Side-chain choices for a minibinder against a HepT-like protein

A binder for this site must cover exposed hydrophobic side chains while accommodating the charged groups and backbone atoms that lie among them. The target is a HepT-like domain-containing protein from Alphaproteobacteria, and the site brings together helices, short strands and loops. Acidic and basic residues sit close to one another, so a side chain attracted to one may be repelled by its neighbour.

The target sequence is: MTDARWSEVEGDLAAACRHFDFAARPFDAGGFEVAGLDGYRARMGFQHAMHAAHTSLEGALVRILEILGEEVPVGRSWHGDLLKRASKPLRIARHDRPAILTPDVARDAAETRRFRHRADRDHDSFIPERSPPSVEAARRLARTLGPCIDAVRERIDPPEAPRPG

The starting design, a helical minibinder of 90 residues, is: GDEEFRRFLRRLLRRVRRFRGSSYASIRRLLIRVLREIERFMRRNRRRGDSPDLQELMRYVYRRLKYLLKIDDPRRLKRQIIFILEEFSQ

In silico complex, binder last:
Amino acid sequence: MTDARWSEVEGDLAAACRHFDFAARPFDAGGFEVAGLDGYRARMGFQHAMHAAHTSLEGALVRILEILGEEVPVGRSWHGDLLKRASKPLRIARHDRPAILTPDVARDAAETRRFRHRADRDHDSFIPERSPPSVEAARRLARTLGPCIDAVRERIDPPEAPRPG
Amino acid sequence: GDEEFRRFLRRLLRRVRRFRGSSYASIRRLLIRVLREIERFMRRNRRRGDSPDLQELMRYVYRRLKYLLKIDDPRRLKRQIIFILEEFSQ
Repeated sequence: MTDARWSEVEGDLAAACRHFDFAARPFDAGGFEVAGLDGYRARMGFQHAMHAAHTSLEGALVRILEILGEEVPVGRSWHGDLLKRASKPLRIARHDRPAILTPDVARDAAETRRFRHRADRDHDSFIPERSPPSVEAARRLARTLGPCIDAVRERIDPPEAPRPG
Repeated sequence: GDEEFRRFLRRLLRRVRRFRGSSYASIRRLLIRVLREIERFMRRNRRRGDSPDLQELMRYVYRRLKYLLKIDDPRRLKRQIIFILEEFSQ
């Protein structure tokens, strides 16, 4: 690896996608409503996977802001501020940079942020009938985050190519 | 103003393109010199009372270049310095 900036982003993205994919897979089996230890394990596993996935996504976004030269949000509201910063274009004088996240990815990431926020307040307050939007967001993010960030990388760090002419 | 900053970046770009060193150490020293020159330019323009938007742009360029110190391949480092200076000097 010759560029630690992007190696760290790639690691965080791979972790996020892996956790989102793993979180989405067991939902359709109906395991969240099973009584006893098996149901408990399924609900806790889903909540942990969603939490780990979103945390990894935030790590990747922080590193991308650093690559771009932007200040990383701090303070009590930094989770929401980070996602807002990544979801919108930024204008600095005559320079414009497009949003880091596409609108669809941003919408899905907002859903996973809301899920983690609820889970952080009360791990035992999980309501299975409210999980389908979060499951679908996770399923889409597992497929869409990689290409989304690849487009950012191509724009600000295009691969080396022979010079034409 | 903004045009003055563009001309300044173009001068830096020409120096970087003409630089003959190929070792990591030599290119890293070149980047540190570029950062110092931008910092001096920013101080000069702050005293003149140039617009807050221009000052923010100069800080943005400075930080983006400074983060390149994390690149440990000299060819990639030099290409990224050039890429950024080209982008902001147009």

All structures and binding effects here are computed, so they are plausible estimates and not measurements. Each trial makes one replacement in the incumbent, the best design so far, and is judged against it.

Trial 1 changes aspartate 53 to asparagine in helix 3 of the binder, where the aspartate rests against target Ala93. Predicted binding is essentially unchanged, and the starting design stays. Asparagine keeps the contact, which suggests that a side chain of this size can serve without a charge.

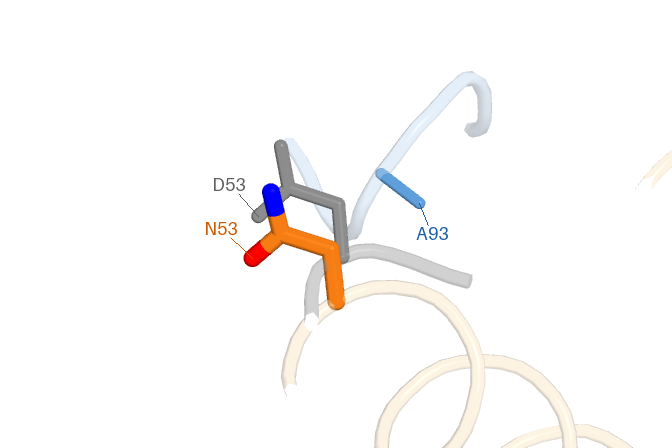
Aspartate 53 to asparagine beside target Ala93, with the old side chain gray, the new one orange and target residues blue. Each close-up shows one of several predicted models, with close polar atoms joined by dashes; the discussion ignores those that don't recur across predictions.

Trial 2 changes glutamate 87 to glutamine in helix 4, at a position that only grazes target His95. The replacement is predicted to destabilize the complex and is dropped. Glutamine grazes His95 too, but binder Asp2 and Leu57 lose their packing against target Arg94, and binder Asp53 leaves target Ala93. The negative charge may help position the binder near this loop.

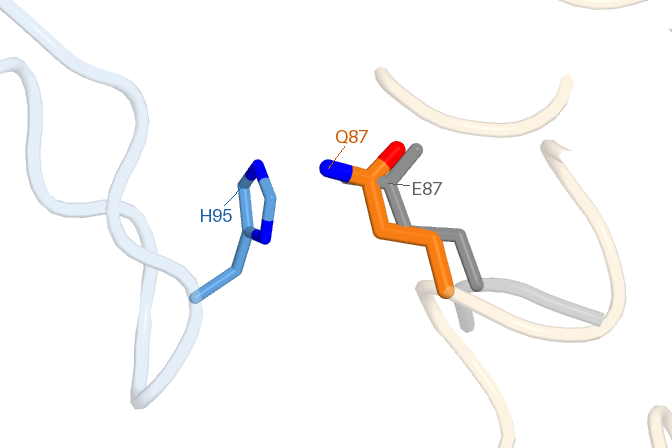
Glutamate 87 to glutamine, shown with target His95.

Trial 3 changes glutamine 80 to methionine, removing an amide in helix 4 that forms a hydrogen bond with target Asp157. Predicted binding stays about the same, and the incumbent stands. Methionine lies against Asp157 without that bond, while binder Asp53 loses target Ala93 and binder Leu57 loses target Arg94. This design appears to tolerate those losses.

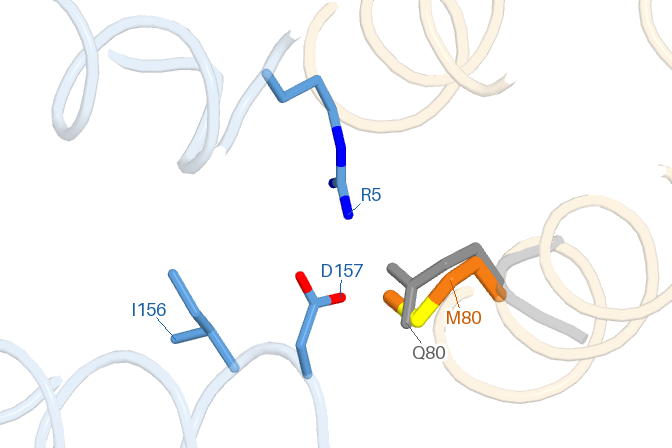
Glutamine 80 to methionine, with target Arg5, Ile156 and Asp157.

Trial 4 changes phenylalanine 5 to tyrosine in helix 1, where the ring has no lasting contact with the target. The predicted effect is negligible, so phenylalanine stays. Tyrosine makes no lasting contact either. Elsewhere, binder Arg79 gains a salt bridge to target Asp157 and a hydrogen bond to the backbone of target Pro158, while binder Asp2, Arg6 and Leu57 stop packing against target Arg94. These shifts may offset one another.

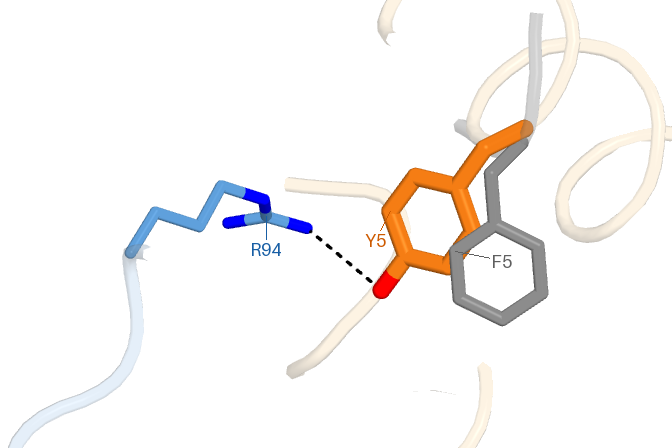
Phenylalanine 5 to tyrosine, shown with target Arg94.

Trial 5 changes arginine 75 to tyrosine in helix 4, where the arginine forms a salt bridge with target Glu160. Predicted binding is about level, and the replacement is not kept. Tyrosine lies against target Arg163 instead. Either this packing compensates for the salt bridge, or neither interaction contributes much.

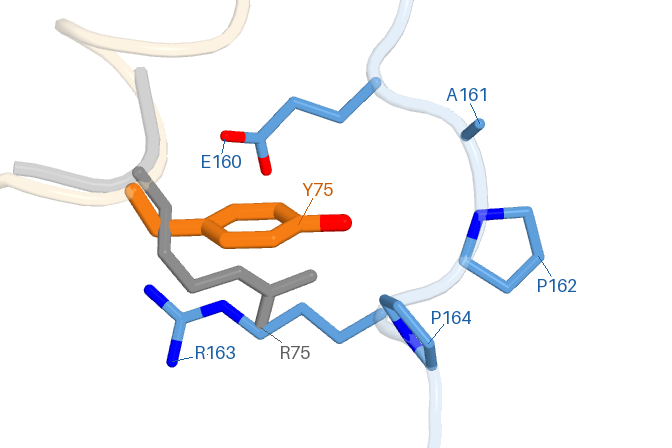
Arginine 75 to tyrosine, with the target segment from Glu160 to Pro164.

Trial 6 changes phenylalanine 88 to tyrosine near the end of helix 4. The phenylalanine ring sits against target His95, and its backbone forms a hydrogen bond with target Arg94. The replacement is predicted to stabilize the complex greatly, and this variant becomes the incumbent. Tyrosine keeps the His95 packing, although the backbone bond is absent. Binder Leu57 shifts from target Arg94 to His95, and binder Tyr60 loses its packing and hydrogen bond with target Leu68. A ring bearing a hydroxyl may suit the polar histidine better, but these contacts do not explain the size of the gain.

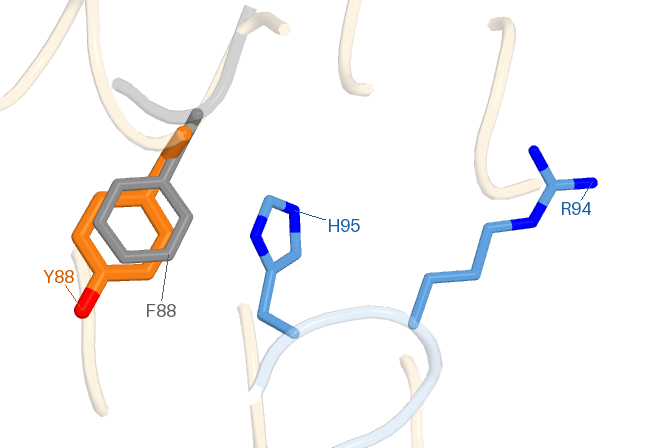
Phenylalanine 88 to tyrosine, with target Arg94 and His95.

Trial 7 changes leucine 68 to glutamate in helix 3 of the binder, where the leucine just brushes target Arg5. Predicted binding is sharply reduced, and leucine is retained. The variant cannot be placed reliably on the target, so its contacts are unknown. Glutamate could in principle pair with arginine, but the hydrophobic leucine may be needed to support the binder's own fold.

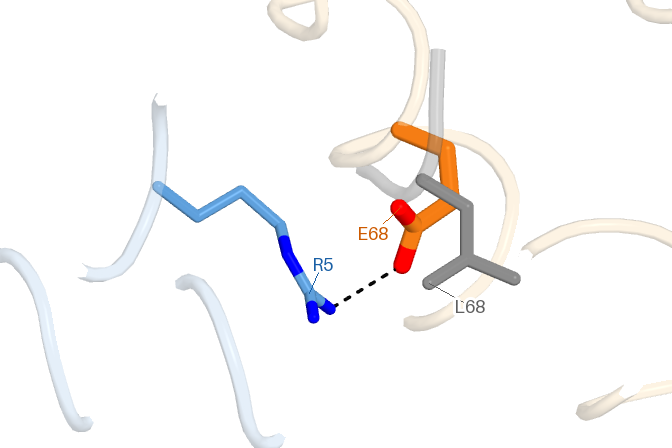
Leucine 68 to glutamate, shown with target Arg5.

Trial 8 changes aspartate 73 to threonine in the loop between helices 3 and 4, where the aspartate lightly touches target Thr2. This is predicted to destabilize the complex severely, and the incumbent stands. No dependable arrangement of the two proteins emerges. Threonine branches close to the backbone and might distort a turn that accommodates aspartate.

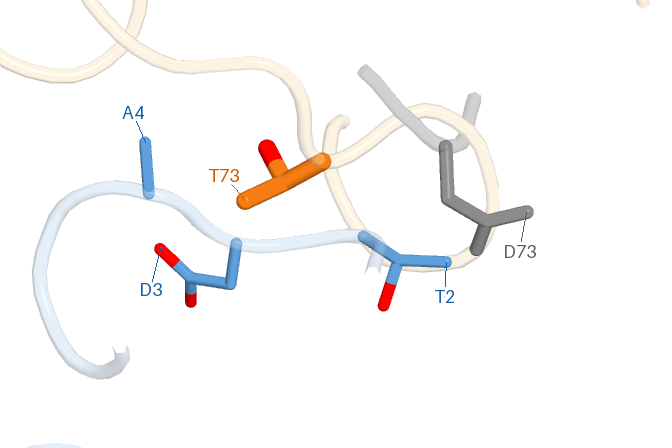
Aspartate 73 to threonine, overlaid on the earlier design's pose, with target Thr2, Asp3 and Ala4.

Trial 9 changes aspartate 53 to methionine, at the helix 3 position that meets target Ala93. Predicted binding is greatly reduced, so aspartate stays. Methionine still meets Ala93, and the contacts leave the loss unexplained. Since asparagine is tolerated in the starting design, a short polar side chain may matter more here than charge.

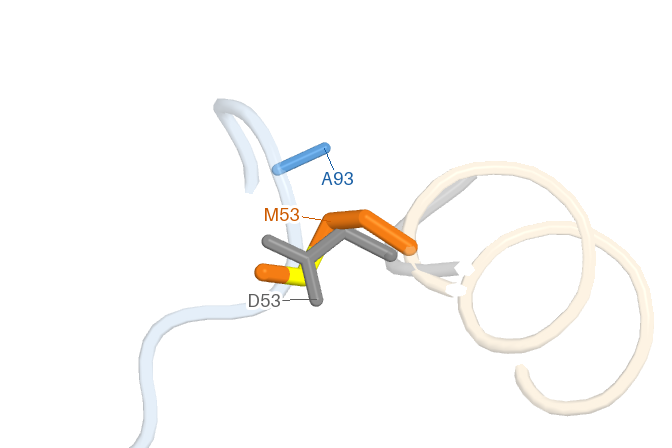
Aspartate 53 to methionine, beside target Ala93.

Trial 10 changes glutamine 80 to methionine, this time in the design carrying Tyr88. Here the glutamine both touches target Asp157 and forms a hydrogen bond with it. The replacement is predicted to destabilize the complex strongly and is discarded. Methionine keeps only the packing. The same replacement is neutral in trial 3, so the hydrogen bond may matter more in this incumbent. A result obtained in one design need not transfer even to a close relative.

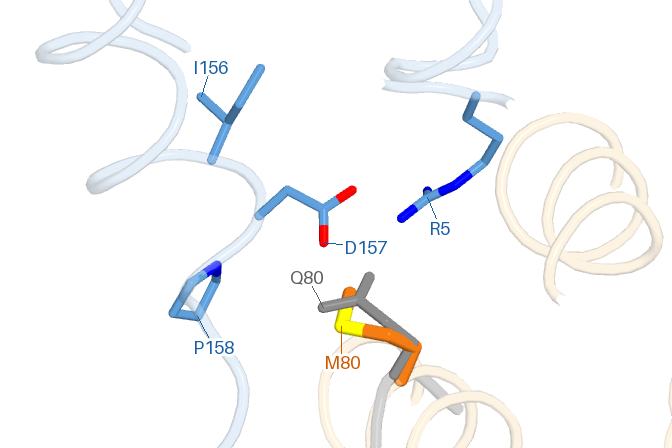
Glutamine 80 to methionine, with target Arg5, Ile156, Asp157 and Pro158.

Trial 11 changes arginine 64 to aspartate in helix 3. The arginine lies against target Leu68 and donates a hydrogen bond to the backbone of target Ile156. Predicted binding falls steeply, and arginine is retained. The variant has no trustworthy position on the target. Aspartate is probably too short to reproduce the packing, and its carboxylate cannot donate a hydrogen bond to a backbone carbonyl.

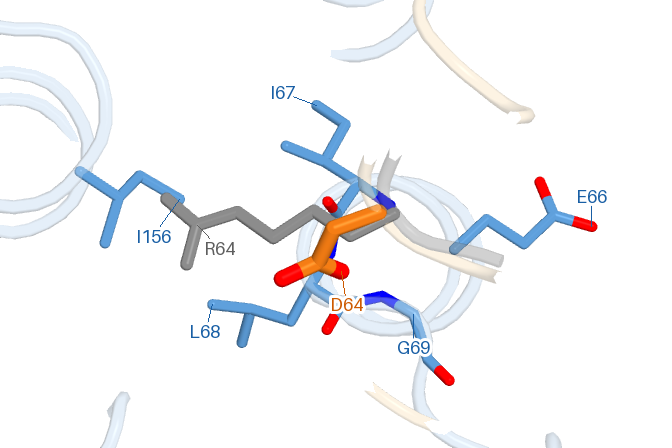
Arginine 64 to aspartate, overlaid on the earlier design's pose, with target Glu66 to Gly69 and Ile156.

Trial 12 changes leucine 57 to isoleucine in helix 3, where the leucine fits against target Ile92 and His95. Predicted binding is much reduced, and the incumbent remains. Isoleucine reaches Ile92 but loses His95. Binder Tyr60 also loses target Gly69, while binder Arg63 gains contact with target Glu71. The two isomers are similarly hydrophobic, so the likely cause is shape: isoleucine branches nearer the backbone.

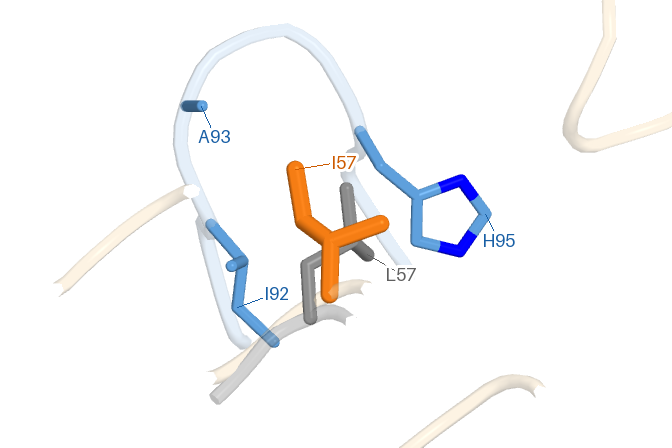
Leucine 57 to isoleucine, with target Ile92, Ala93 and His95.

Trial 13 changes leucine 68 to asparagine, at the helix 3 position that skims target Arg5. A large destabilization is predicted, and leucine stays. As with glutamate, the binder's placement is too uncertain to assign contacts. Both a charged and a neutral polar residue fare badly, which points to the loss of leucine's hydrophobic bulk as the shared cause.

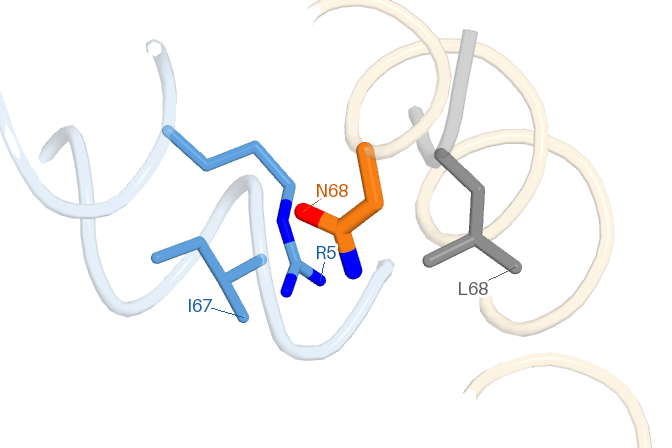
Leucine 68 to asparagine, with target Arg5 and Ile67.

Trial 14 changes tyrosine 60 to isoleucine in helix 3, where the ring covers target Gly69, Glu70 and Ile92. Predicted binding is improved, and the variant, carrying both Ile60 and Tyr88, becomes the incumbent. Isoleucine keeps Gly69 and Ile92 and exchanges Glu70 for target His95. Binder Asp53 moves from target Ala93 to Ile92, and binder Leu57 regains target Arg94. A compact hydrophobic side chain may seat the helix better on this patch, even though binder Glu56 now approaches the like charge of target Glu71.

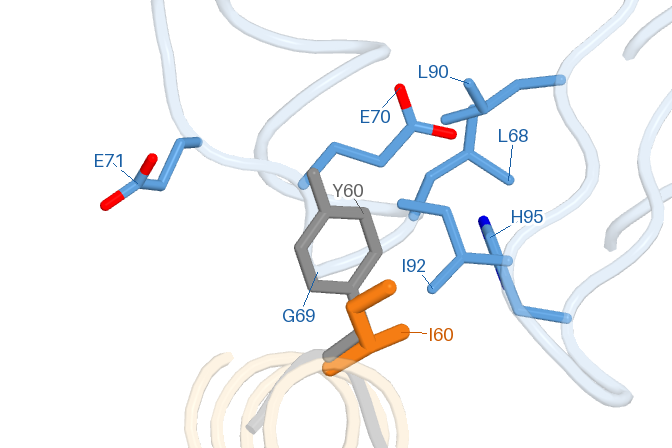
Tyrosine 60 to isoleucine, with target Leu68 to Glu71, Leu90, Ile92 and His95.

Trial 15 changes aspartate 72 to methionine in the loop after helix 3. The aspartate touches target Thr2, and their backbones share a hydrogen bond. Predicted binding is effectively unchanged, and aspartate stays. Methionine makes only glancing contact with target Met1 and Thr2, suggesting that the original interaction adds little.

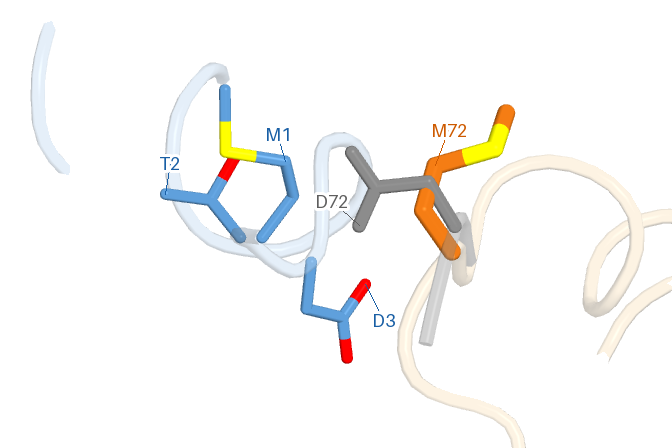
Aspartate 72 to methionine, with target Met1, Thr2 and Asp3.

Trial 16 changes aspartate 73 to asparagine in the same loop, where the aspartate now rests on target Thr2. The complex is predicted to be about as stable as before, and the incumbent holds. Asparagine has no persistent target contact, and binder Lys70 loses its backbone hydrogen bond with target Ala4. Set beside the threonine result, which comes from an earlier incumbent, this suggests that shape matters more here than charge or direct contact.

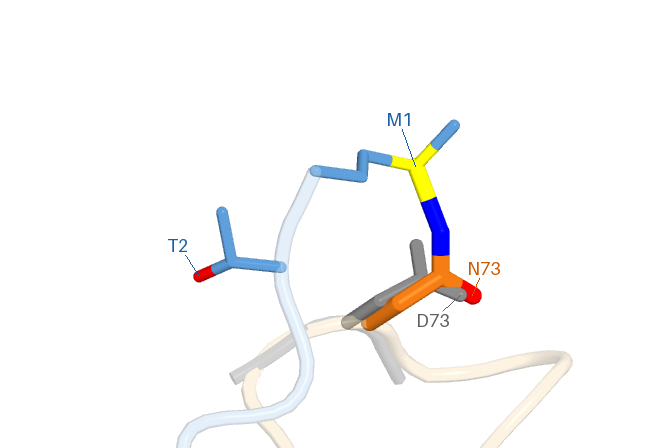
Aspartate 73 to asparagine, with target Met1 and Thr2.

Trial 17 changes arginine 6 to leucine in helix 1, where the arginine lies against target Arg94 despite their like charges. Predicted binding hardly moves, and the replacement is not adopted. Leucine keeps the contact, binder Tyr88 gains packing against Arg94, and the backbone of binder Gln90 forms a hydrogen bond with it. However, binder Asp2 loses its salt bridge to that arginine, which may cancel the benefit of removing the repulsion.

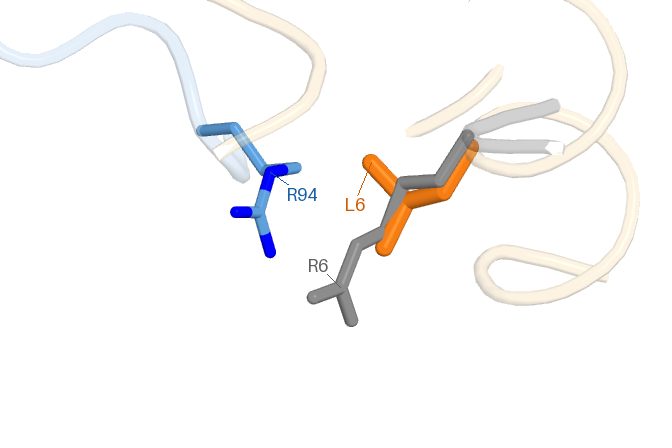
Arginine 6 to leucine, beside target Arg94.

The best design overall is the incumbent from trial 14, which carries phenylalanine 88 to tyrosine and tyrosine 60 to isoleucine. Its predicted binding is greatly improved over the start, and its interface is modelled with confidence. In this design Tyr88 both lies against target His95 and forms a hydrogen bond with it, while its backbone bonds to target Arg94.

Its sequence is: GDEEFRRFLRRLLRRVRRFRGSSYASIRRLLIRVLREIERFMRRNRRRGDSPDLQELMRIVYRRLKYLLKIDDPRRLKRQIIFILEEYSQ

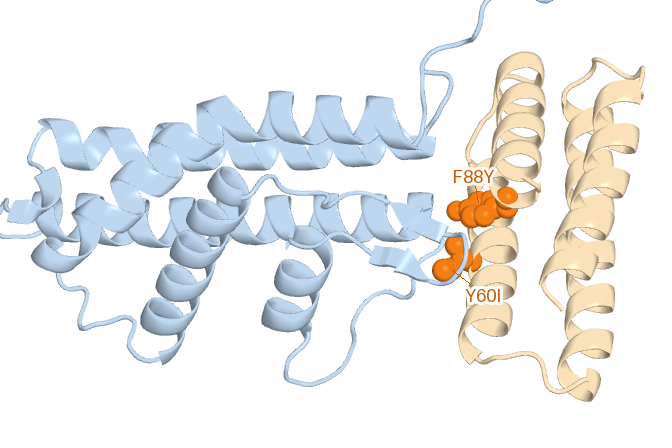
The whole final complex, with the target pale blue, the binder pale orange and the side chains that differ from the start as orange spheres.

The predictions favor a binder that fits closely around the target segment from Ile92 to His95, using tyrosine at position 88, leucine at 57 and a compact hydrophobic isoleucine at 60. Toward target Ile156 and Asp157, they favor hydrogen bond donors with enough reach: arginine at 64 and, once Tyr88 is present, glutamine at 80. Binder Arg63, Tyr67, Arg76 and Phe83 extend the modelled interface, although no trial tests them.

Around these contacts, the predictions favor a hydrophobic leucine at binder position 68, glutamate at 87, and aspartate or asparagine at 53 and 73. Positions 5, 6, 72 and 75 each tolerate the one replacement tried, without predicted benefit. The choices to avoid are polar residues at 68, a short acid at 64, branching near the backbone at 57 or 73, a neutral amide at 87, and methionine at 53 or 80 alongside Tyr88.